Designing a minibinder against 1-pyrroline-5-carboxylate dehydrogenase

The target is 1-pyrroline-5-carboxylate dehydrogenase from Gammaproteobacteria, or possibly one domain of it.

Target sequence: MYIRVYTNRFVIRAFGEPEIEIEGTPDKPFTTERLLVGSFQEAEKTLSQGIKKSLGSGLIKKTPVVVIHPKEKTEGGLSEVEVKVFRELALGSGAAKVVVHEGSELTKDEVLEKLKNA

The binder has 93 residues and starts as: SEYAAALDLINDMRALRAKMARLLREAREDGVNREARLAKLRRKAEDQGEQLLDFFGYYVKKSSLSEGEKASLRRDMKEAVRALDELIAESAQ

Computed backbone of the complex, before any changes:
């Protein structure tokens, strides 16, 4: 599963058959002027709902392995605090394993390779 | 344990302060582009402190810790935040 994080928005790509991509948006903003995740609670609520939708009916005991990729407010790279927050966000939202990615958008094969080495 | 994890977040806040204290001192002593470097470092300290505090508050709120344990952890984090805020304010003088 590949999760891209934007201002008040998650784009969740699940590599099942069929492959699906959904958008998660919050009831209340989780992004502040300077912090992509300024409200952890609102971000976790939003992402949990999005992950649940991407897994379908929920009768499958599938705990996803996730690459989480912040796409905005990343100038100068992620701080140690930010990396911890994105990791905990994905784990708290239902991920079994998490890789926090910085930089260029990943292809499916690149995501799968990163998860293999996690 | 949940208590140990919350304590680790408090220690992360203390470590943030210690790191920023060192970086602010070095920026002040080196002199070149001092004002811009100091302003950037203060902003980083504020942003990281704010984010860590927000996560801590949520973590403790959702925990199964006793009210006494929550109160103790919240008090200790409040003191760690105050120390960081004092560092930031002193660096602006």
């Amino acid at each position: 599963m590949y999760i891209r994080v934007y201002t008040n928005r998650f784009v969740i790509r699940a590599f099942g058959e069929p492959e699906i991509e959904i958008e998660g948006t919050p009831d209340k903003p989780f992004t502040t002027e300077r912090l992509l995740v300024g409200s952890f609670q609102e971000a976790e609520k939003t992402l949990s709902q999005g992950i649940k939708k991407s897994l379908g009916s929920g009768l499958i005991k599938k705990t996803p392995v996730v690459v989480i990729h912040p796409k905005e407010k990343t100038e100068g790279g992620l701080s140690e605090v930010e990396v911890k927050v994105f990791r905990e966000l994905a784990l708290g939202s239902g991920a079994a394993k998490v890789v926090v990615h910085e930089g260029s958008e990943l292809t499916k094969d690149e995501v799968l390779e990163k998860l293999k080495n996690a | 344990s949940e208590y140990a994890a919350a304590l680790d977040l408090i220690n992360d806040m203390r470590a943030l302060r210690a790191k920023m204290a060192r970086l602010l001192r070095e920026a002040r002593e080196d002199g070149v582009n001092r004002e811009a470097r100091l302003a950037k470092l203060r902003r980083k300290a504020e942003d990281q402190g704010e984010q860590l505090l927000d996560f801590f508050g949520y973590y403790v709120k959702k925990s199964s810790l006793s009210e006494g344990e929550k109160a103790s952890l919240r008090r200790d984090m409040k003191e760690a935040v105050r120390a960081l805020d004092e560092l930031i304010a002193e660096s602006a003088q």

The target's site combines loop residues, including R34, L35 and S79, with helical ones, including F40, V81, K84, V85 and E88. The binder meets it mainly through its second helix, while L9 and D12 of its first helix reach target K84. All structures and binding outcomes here are computed, not measured. Each design is made from the best so far, called the baseline, and compared with it. Mutations are always in the binder.

The first design changes Q to N at position 48 and Q to D at position 51. Predicted affinity falls sharply. In the baseline's second helix, Q48 rests against target S79 and V81, while Q51 lies among target L35, V81 and V85 and hydrogen bonds to the V37 backbone. The mutant cannot be placed reliably, perhaps because a short, charged aspartate suits those hydrophobic neighbours poorly.

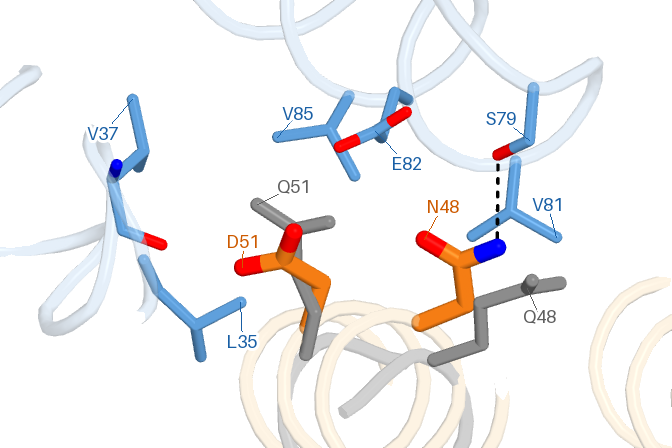
Q to N at position 48 and Q to D at position 51, old side chains gray and new orange, with target residues including L35, S79 and V81 blue. Here and below, any dashes link polar atoms that lie close in one sampled model; the text follows the consensus of the predictions, so the two can differ.

Next come E to R at position 50 and Q to N at position 51, which are expected to hurt greatly. Both original residues touch target L35, and no dependable binding arrangement emerges without them. Asparagine keeps glutamine's amide but shortens its reach, though the charge reversal could equally be responsible.

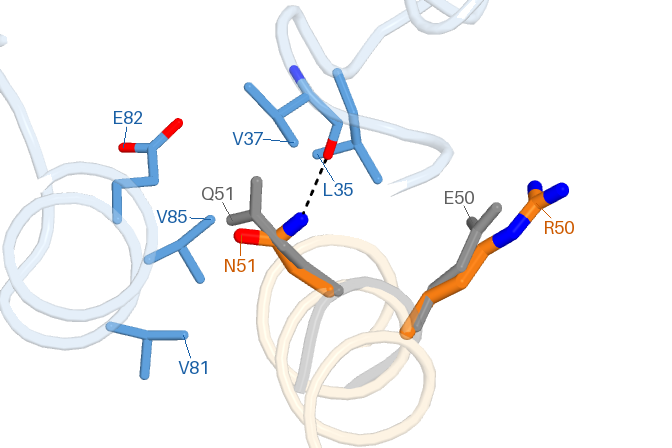
E to R at position 50 and Q to N at position 51, near target L35, V37 and V85.

With K to E at position 19 and D to A at position 47, predicted affinity drops steeply. Binder D47 forms a salt bridge with target R34 and leans on L35, whereas alanine only grazes them. Position 19, in the first helix, loses a faint contact with target E80. The missing salt bridge is a plausible cause.

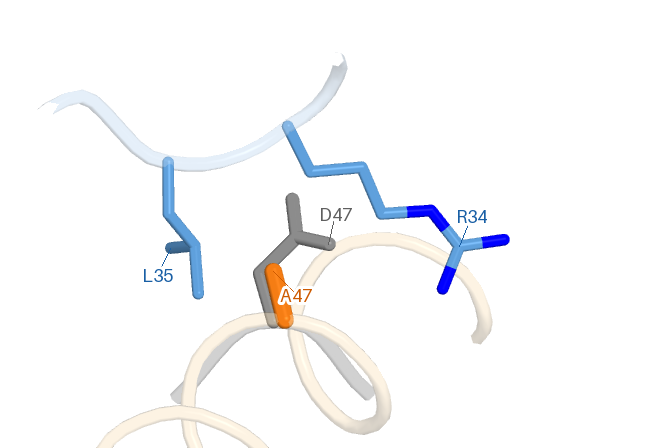
D to A at position 47, beside target R34 and L35.

Changing L to I at position 9 and Q to F at position 48 brings a large predicted loss. Binder L9 normally touches target K84, and Q48 meets target S79 and V81. A rigid aromatic ring may fit badly there, but the modelled complex is too uncertain to tell.

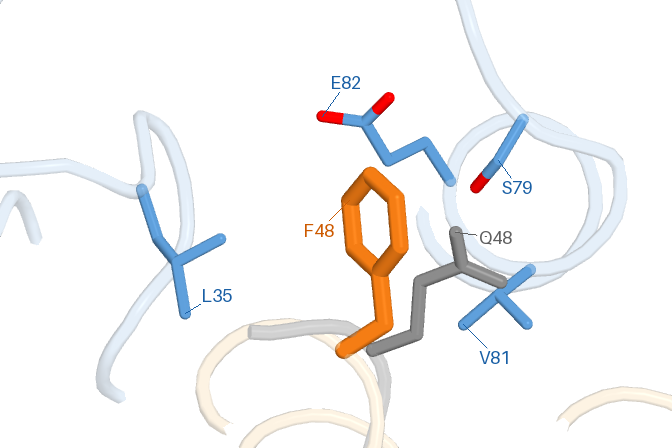
Q to F at position 48, with target L35, S79, V81 and E82.

The pairing of L to Y at position 52 and F to Q at position 55 is expected to hurt badly. Binder L52 brushes target V81, and F55 lies against target F40 and E88. The mutant has no trustworthy placement. Glutamine may be too polar a partner for F40, or tyrosine too bulky at 52.

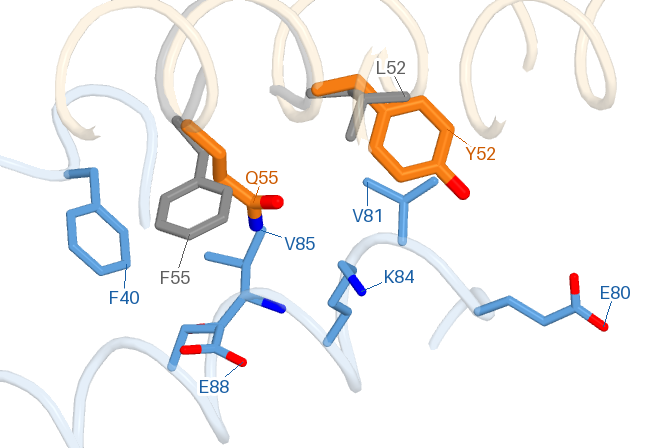
L to Y at position 52 and F to Q at position 55, overlaid on the baseline pose near target F40, V81 and E88.

Another design takes D to N at position 12 and E to R at position 50. Predicted affinity falls a long way. Neutral asparagine cannot keep the salt bridge from binder D12 to target K84, and arginine reverses the charge beside target L35. Either could matter, and the new contacts cannot be read with confidence.

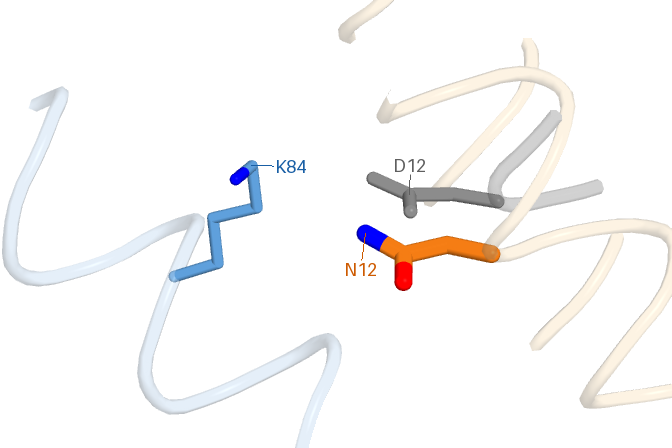
D to N at position 12, beside target K84.

Mutating D to E at position 30 and K to R at position 44 is expected to help, and both mutations enter the baseline. Position 30 lies in a loop and 44 in the second helix. Neither holds a consistent target contact before or after, so the contacts do not explain the gain.

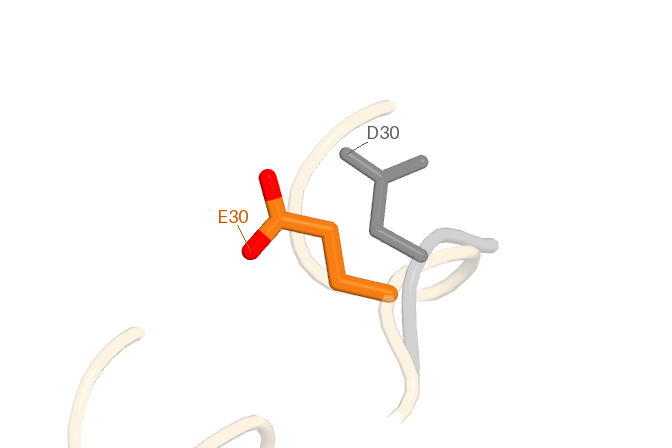
D to E at position 30, with no target residue near enough to draw.

With Q to L at position 48 and L to F at position 52, predicted affinity falls heavily. Both positions face target V81, so extra hydrophobic surface might seem attractive, yet no reliable complex results. Position 48 also adjoins target S79 and may need a polar tip, or phenylalanine may crowd the interface.

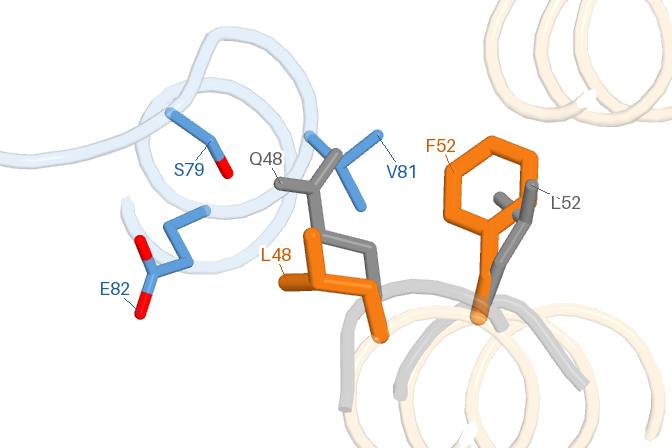
Q to L at position 48 and L to F at position 52, near target S79, V81 and E82.

Now consider Q to L at position 51 and F to L at position 55. Predicted affinity rises, making this the baseline. Binder L51 gives up the hydrogen bond to the target V37 backbone but keeps L35, V81 and V85 as neighbours, and L55 still meets target F40 and E88. Binder L52 now settles against target V81, and binder Y59 hydrogen bonds to E88. Leucine probably matches the hydrophobic surroundings of 51 better than an amide does, although neither mutation is tested alone.

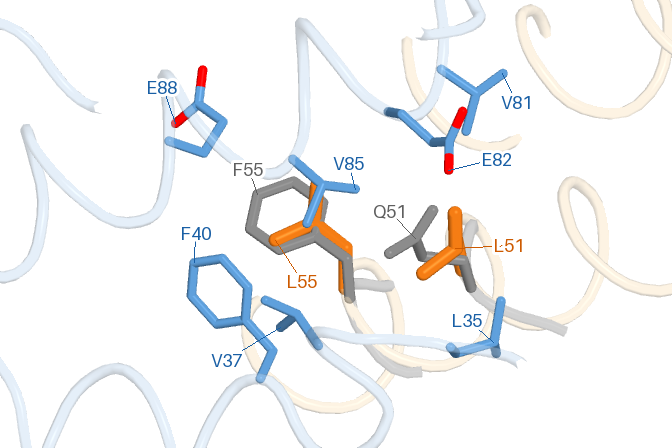
Q to L at position 51 and F to L at position 55, with target L35, F40, V81, V85 and E88.

Substituting R to K at position 43 and L to V at position 51 is expected to hurt considerably. Lysine, like arginine, leaves a positive charge near target R34. Valine touches target L35, G38 and V85 but no longer V81, and binder Y59 loses its bond to target E88. Valine may be too short to span the patch.

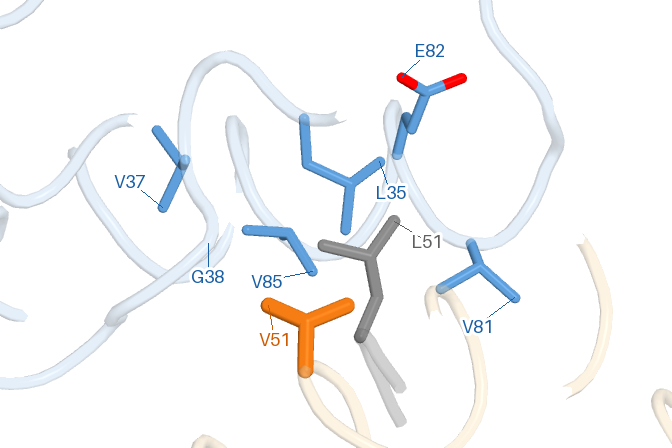
L to V at position 51, among target L35, G38, V81 and V85.

After E to L at position 50 and D to Q at position 54, predicted affinity falls. Leucine only skims target L35 and G38. Glutamine keeps the hydrogen bond to the target F40 backbone and adds one to G38, but binder Y58 loses its contact with target Q41 and its bond to E44. The losses apparently outweigh the gains.

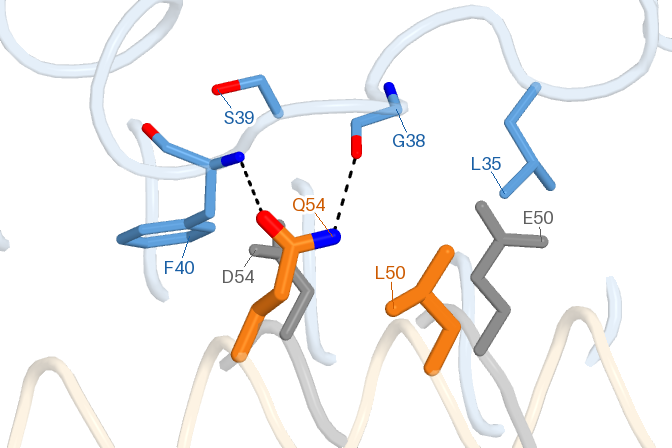
E to L at position 50 and D to Q at position 54, near target L35, G38 and F40.

The next design carries L to I at position 52 and Y to N at position 58, and is predicted to bind far more weakly. Isoleucine preserves the contact with target V81. Binder Y58 spans target F40, Q41 and E44, hydrogen bonding to the last, whereas asparagine reaches only F40. Losing the broad ring is the likelier cause.

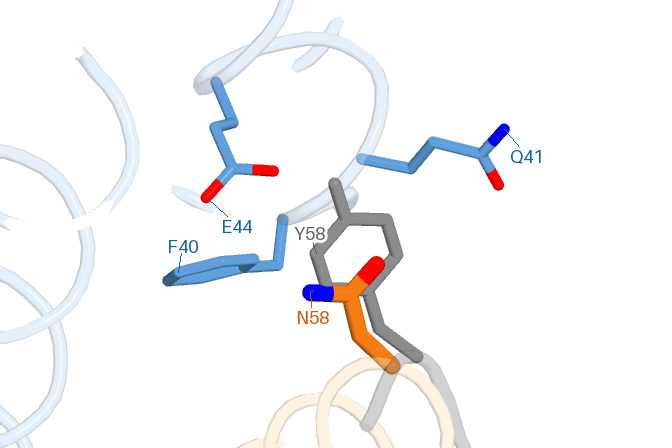
Y to N at position 58, with target F40, Q41 and E44.

Combining D to E at position 47 with Y to V at position 58 lowers predicted affinity greatly. This alters both the salt bridge partner of target R34 and the ring covering target F40, Q41 and E44. The binder's placement becomes uncertain, possibly because valine covers too little surface.

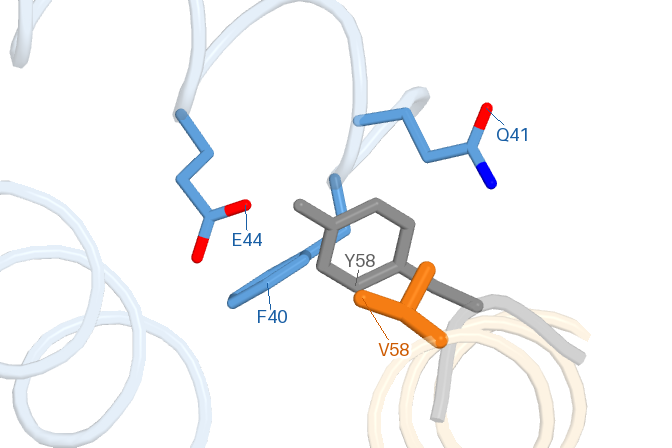
Y to V at position 58, facing target F40, Q41 and E44.

Together, D to M at position 12 and D to E at position 47 are expected to hurt severely. Methionine still touches target K84, and glutamate target R34 and L35, but both salt bridges disappear. Since glutamate keeps the negative charge, the bridge from 47 seems to depend on side chain length too.

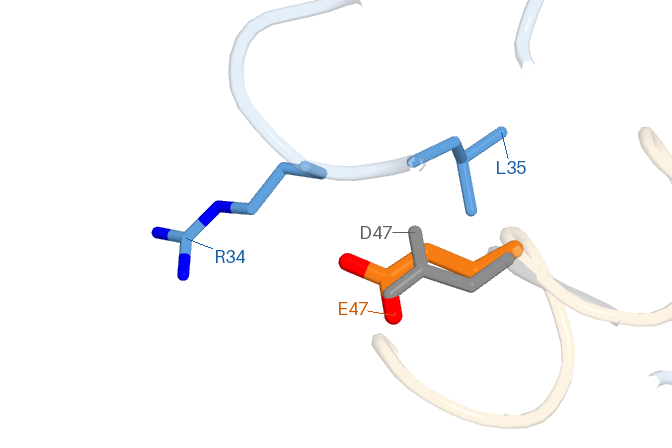
D to E at position 47, beside target R34 and L35.

For Q to V at position 48 with Y to I at position 58, predicted affinity plunges. Branched hydrocarbons replace the amide beside target S79 and the ring whose hydroxyl bonds to target E44. No convincing complex is obtained, so lost polarity and reach are only possible explanations.

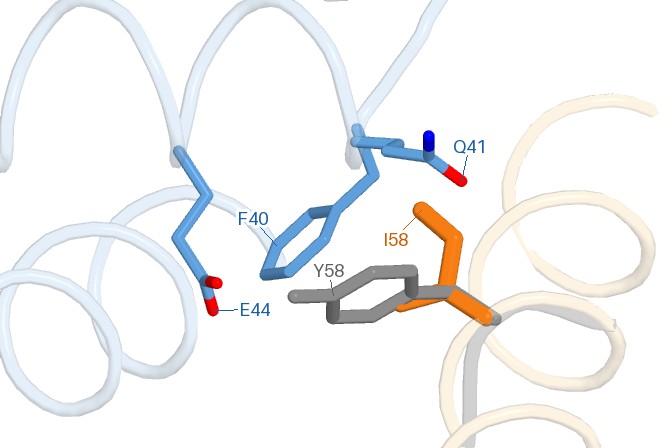
Y to I at position 58, overlaid on the baseline pose near target F40, Q41 and E44.

Introducing R to Y at position 43 and Q to Y at position 48 gives a steep fall in predicted affinity. Binder Y48 retains the contact with target V81 and gains hydrogen bonds to S79 and E82. However, position 43 leaves target R34, and binder Y59 and K61 lose their bonds to target E88 and Q41. Accommodating a large ring may shift the rest of the helix.

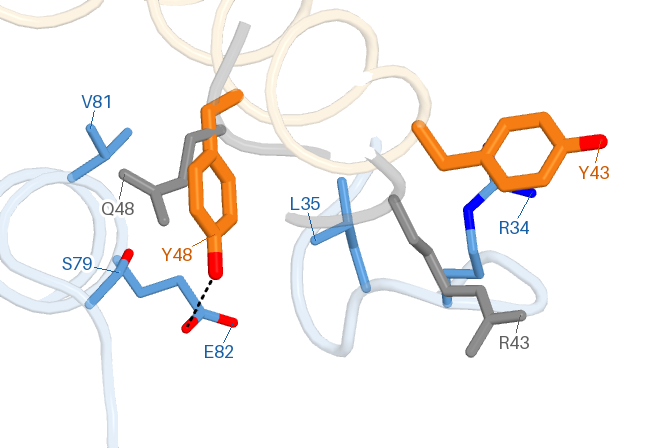
R to Y at position 43 and Q to Y at position 48, with target R34, S79 and E82.

A further design changes Q to D at position 48 and K to R at position 61. It is expected to help, and becomes the baseline. Binder D48 stays against target V81 and hydrogen bonds to S79, though it lies near the like charge of E82. Binder R44 now touches target S79 and forms a salt bridge with E82, which may offset that repulsion. Binder R61 keeps lysine's bond to target Q41, while binder Y58 lets go of target E44. Neither mutation can be credited alone.

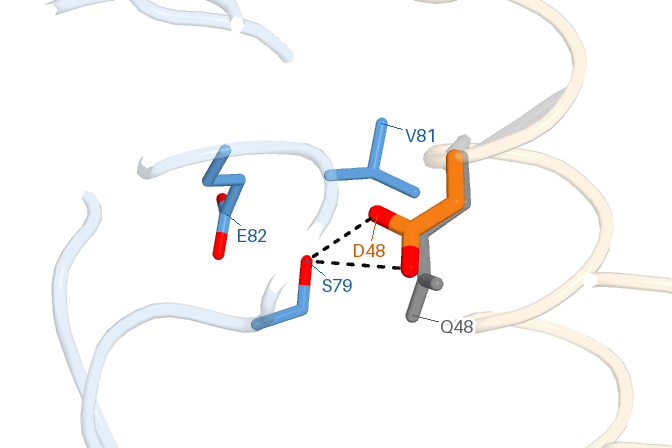
Q to D at position 48, with target S79, V81 and E82.

This last design is the best overall, with a confidently modelled interface and much higher predicted affinity than the start. It carries the new residues E30, R44, D48, L51, L55 and R61.

Final sequence: SEYAAALDLINDMRALRAKMARLLREAREEGVNREARLAKLRRRAEDDGELLLDLFGYYVRKSSLSEGEKASLRRDMKEAVRALDELIAESAQ

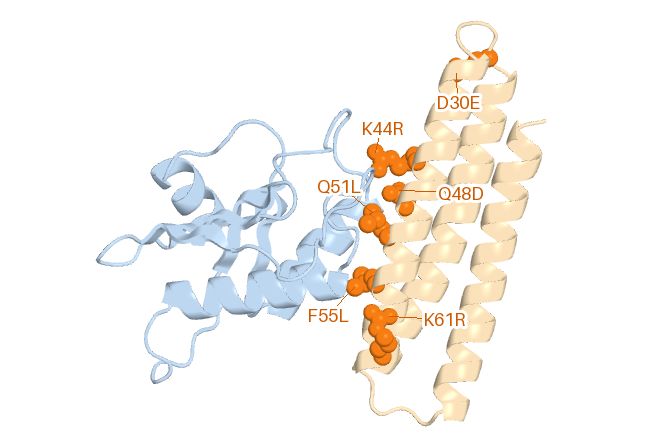
The final complex, with the target pale blue, the binder pale orange and side chains that differ from the start as orange spheres.

Against this target, the predictions favor a helix with a hydrophobic centre and polar edges, although paired mutations make each preference an inference. At the centre they favor leucine at binder position 51 against target L35, V81 and V85, at 52 against V81, and at 55 against F40, with tyrosine at 58 covering F40 and Q41.

Around it, they favor aspartates at binder positions 12 and 47 for target K84 and R34, and aspartate at 48 with arginine at 44 for target S79 and E82. Binder K19 pairs with target E80, while binder D54, Y59 and R61 hydrogen bond to the target's F40 backbone, E88 and Q41, respectively. The predictions disfavor short polar residues or valine at 51, hydrophobic or aromatic residues at 48, smaller side chains at 58, and mutations that break the salt bridges, even when the charge is preserved.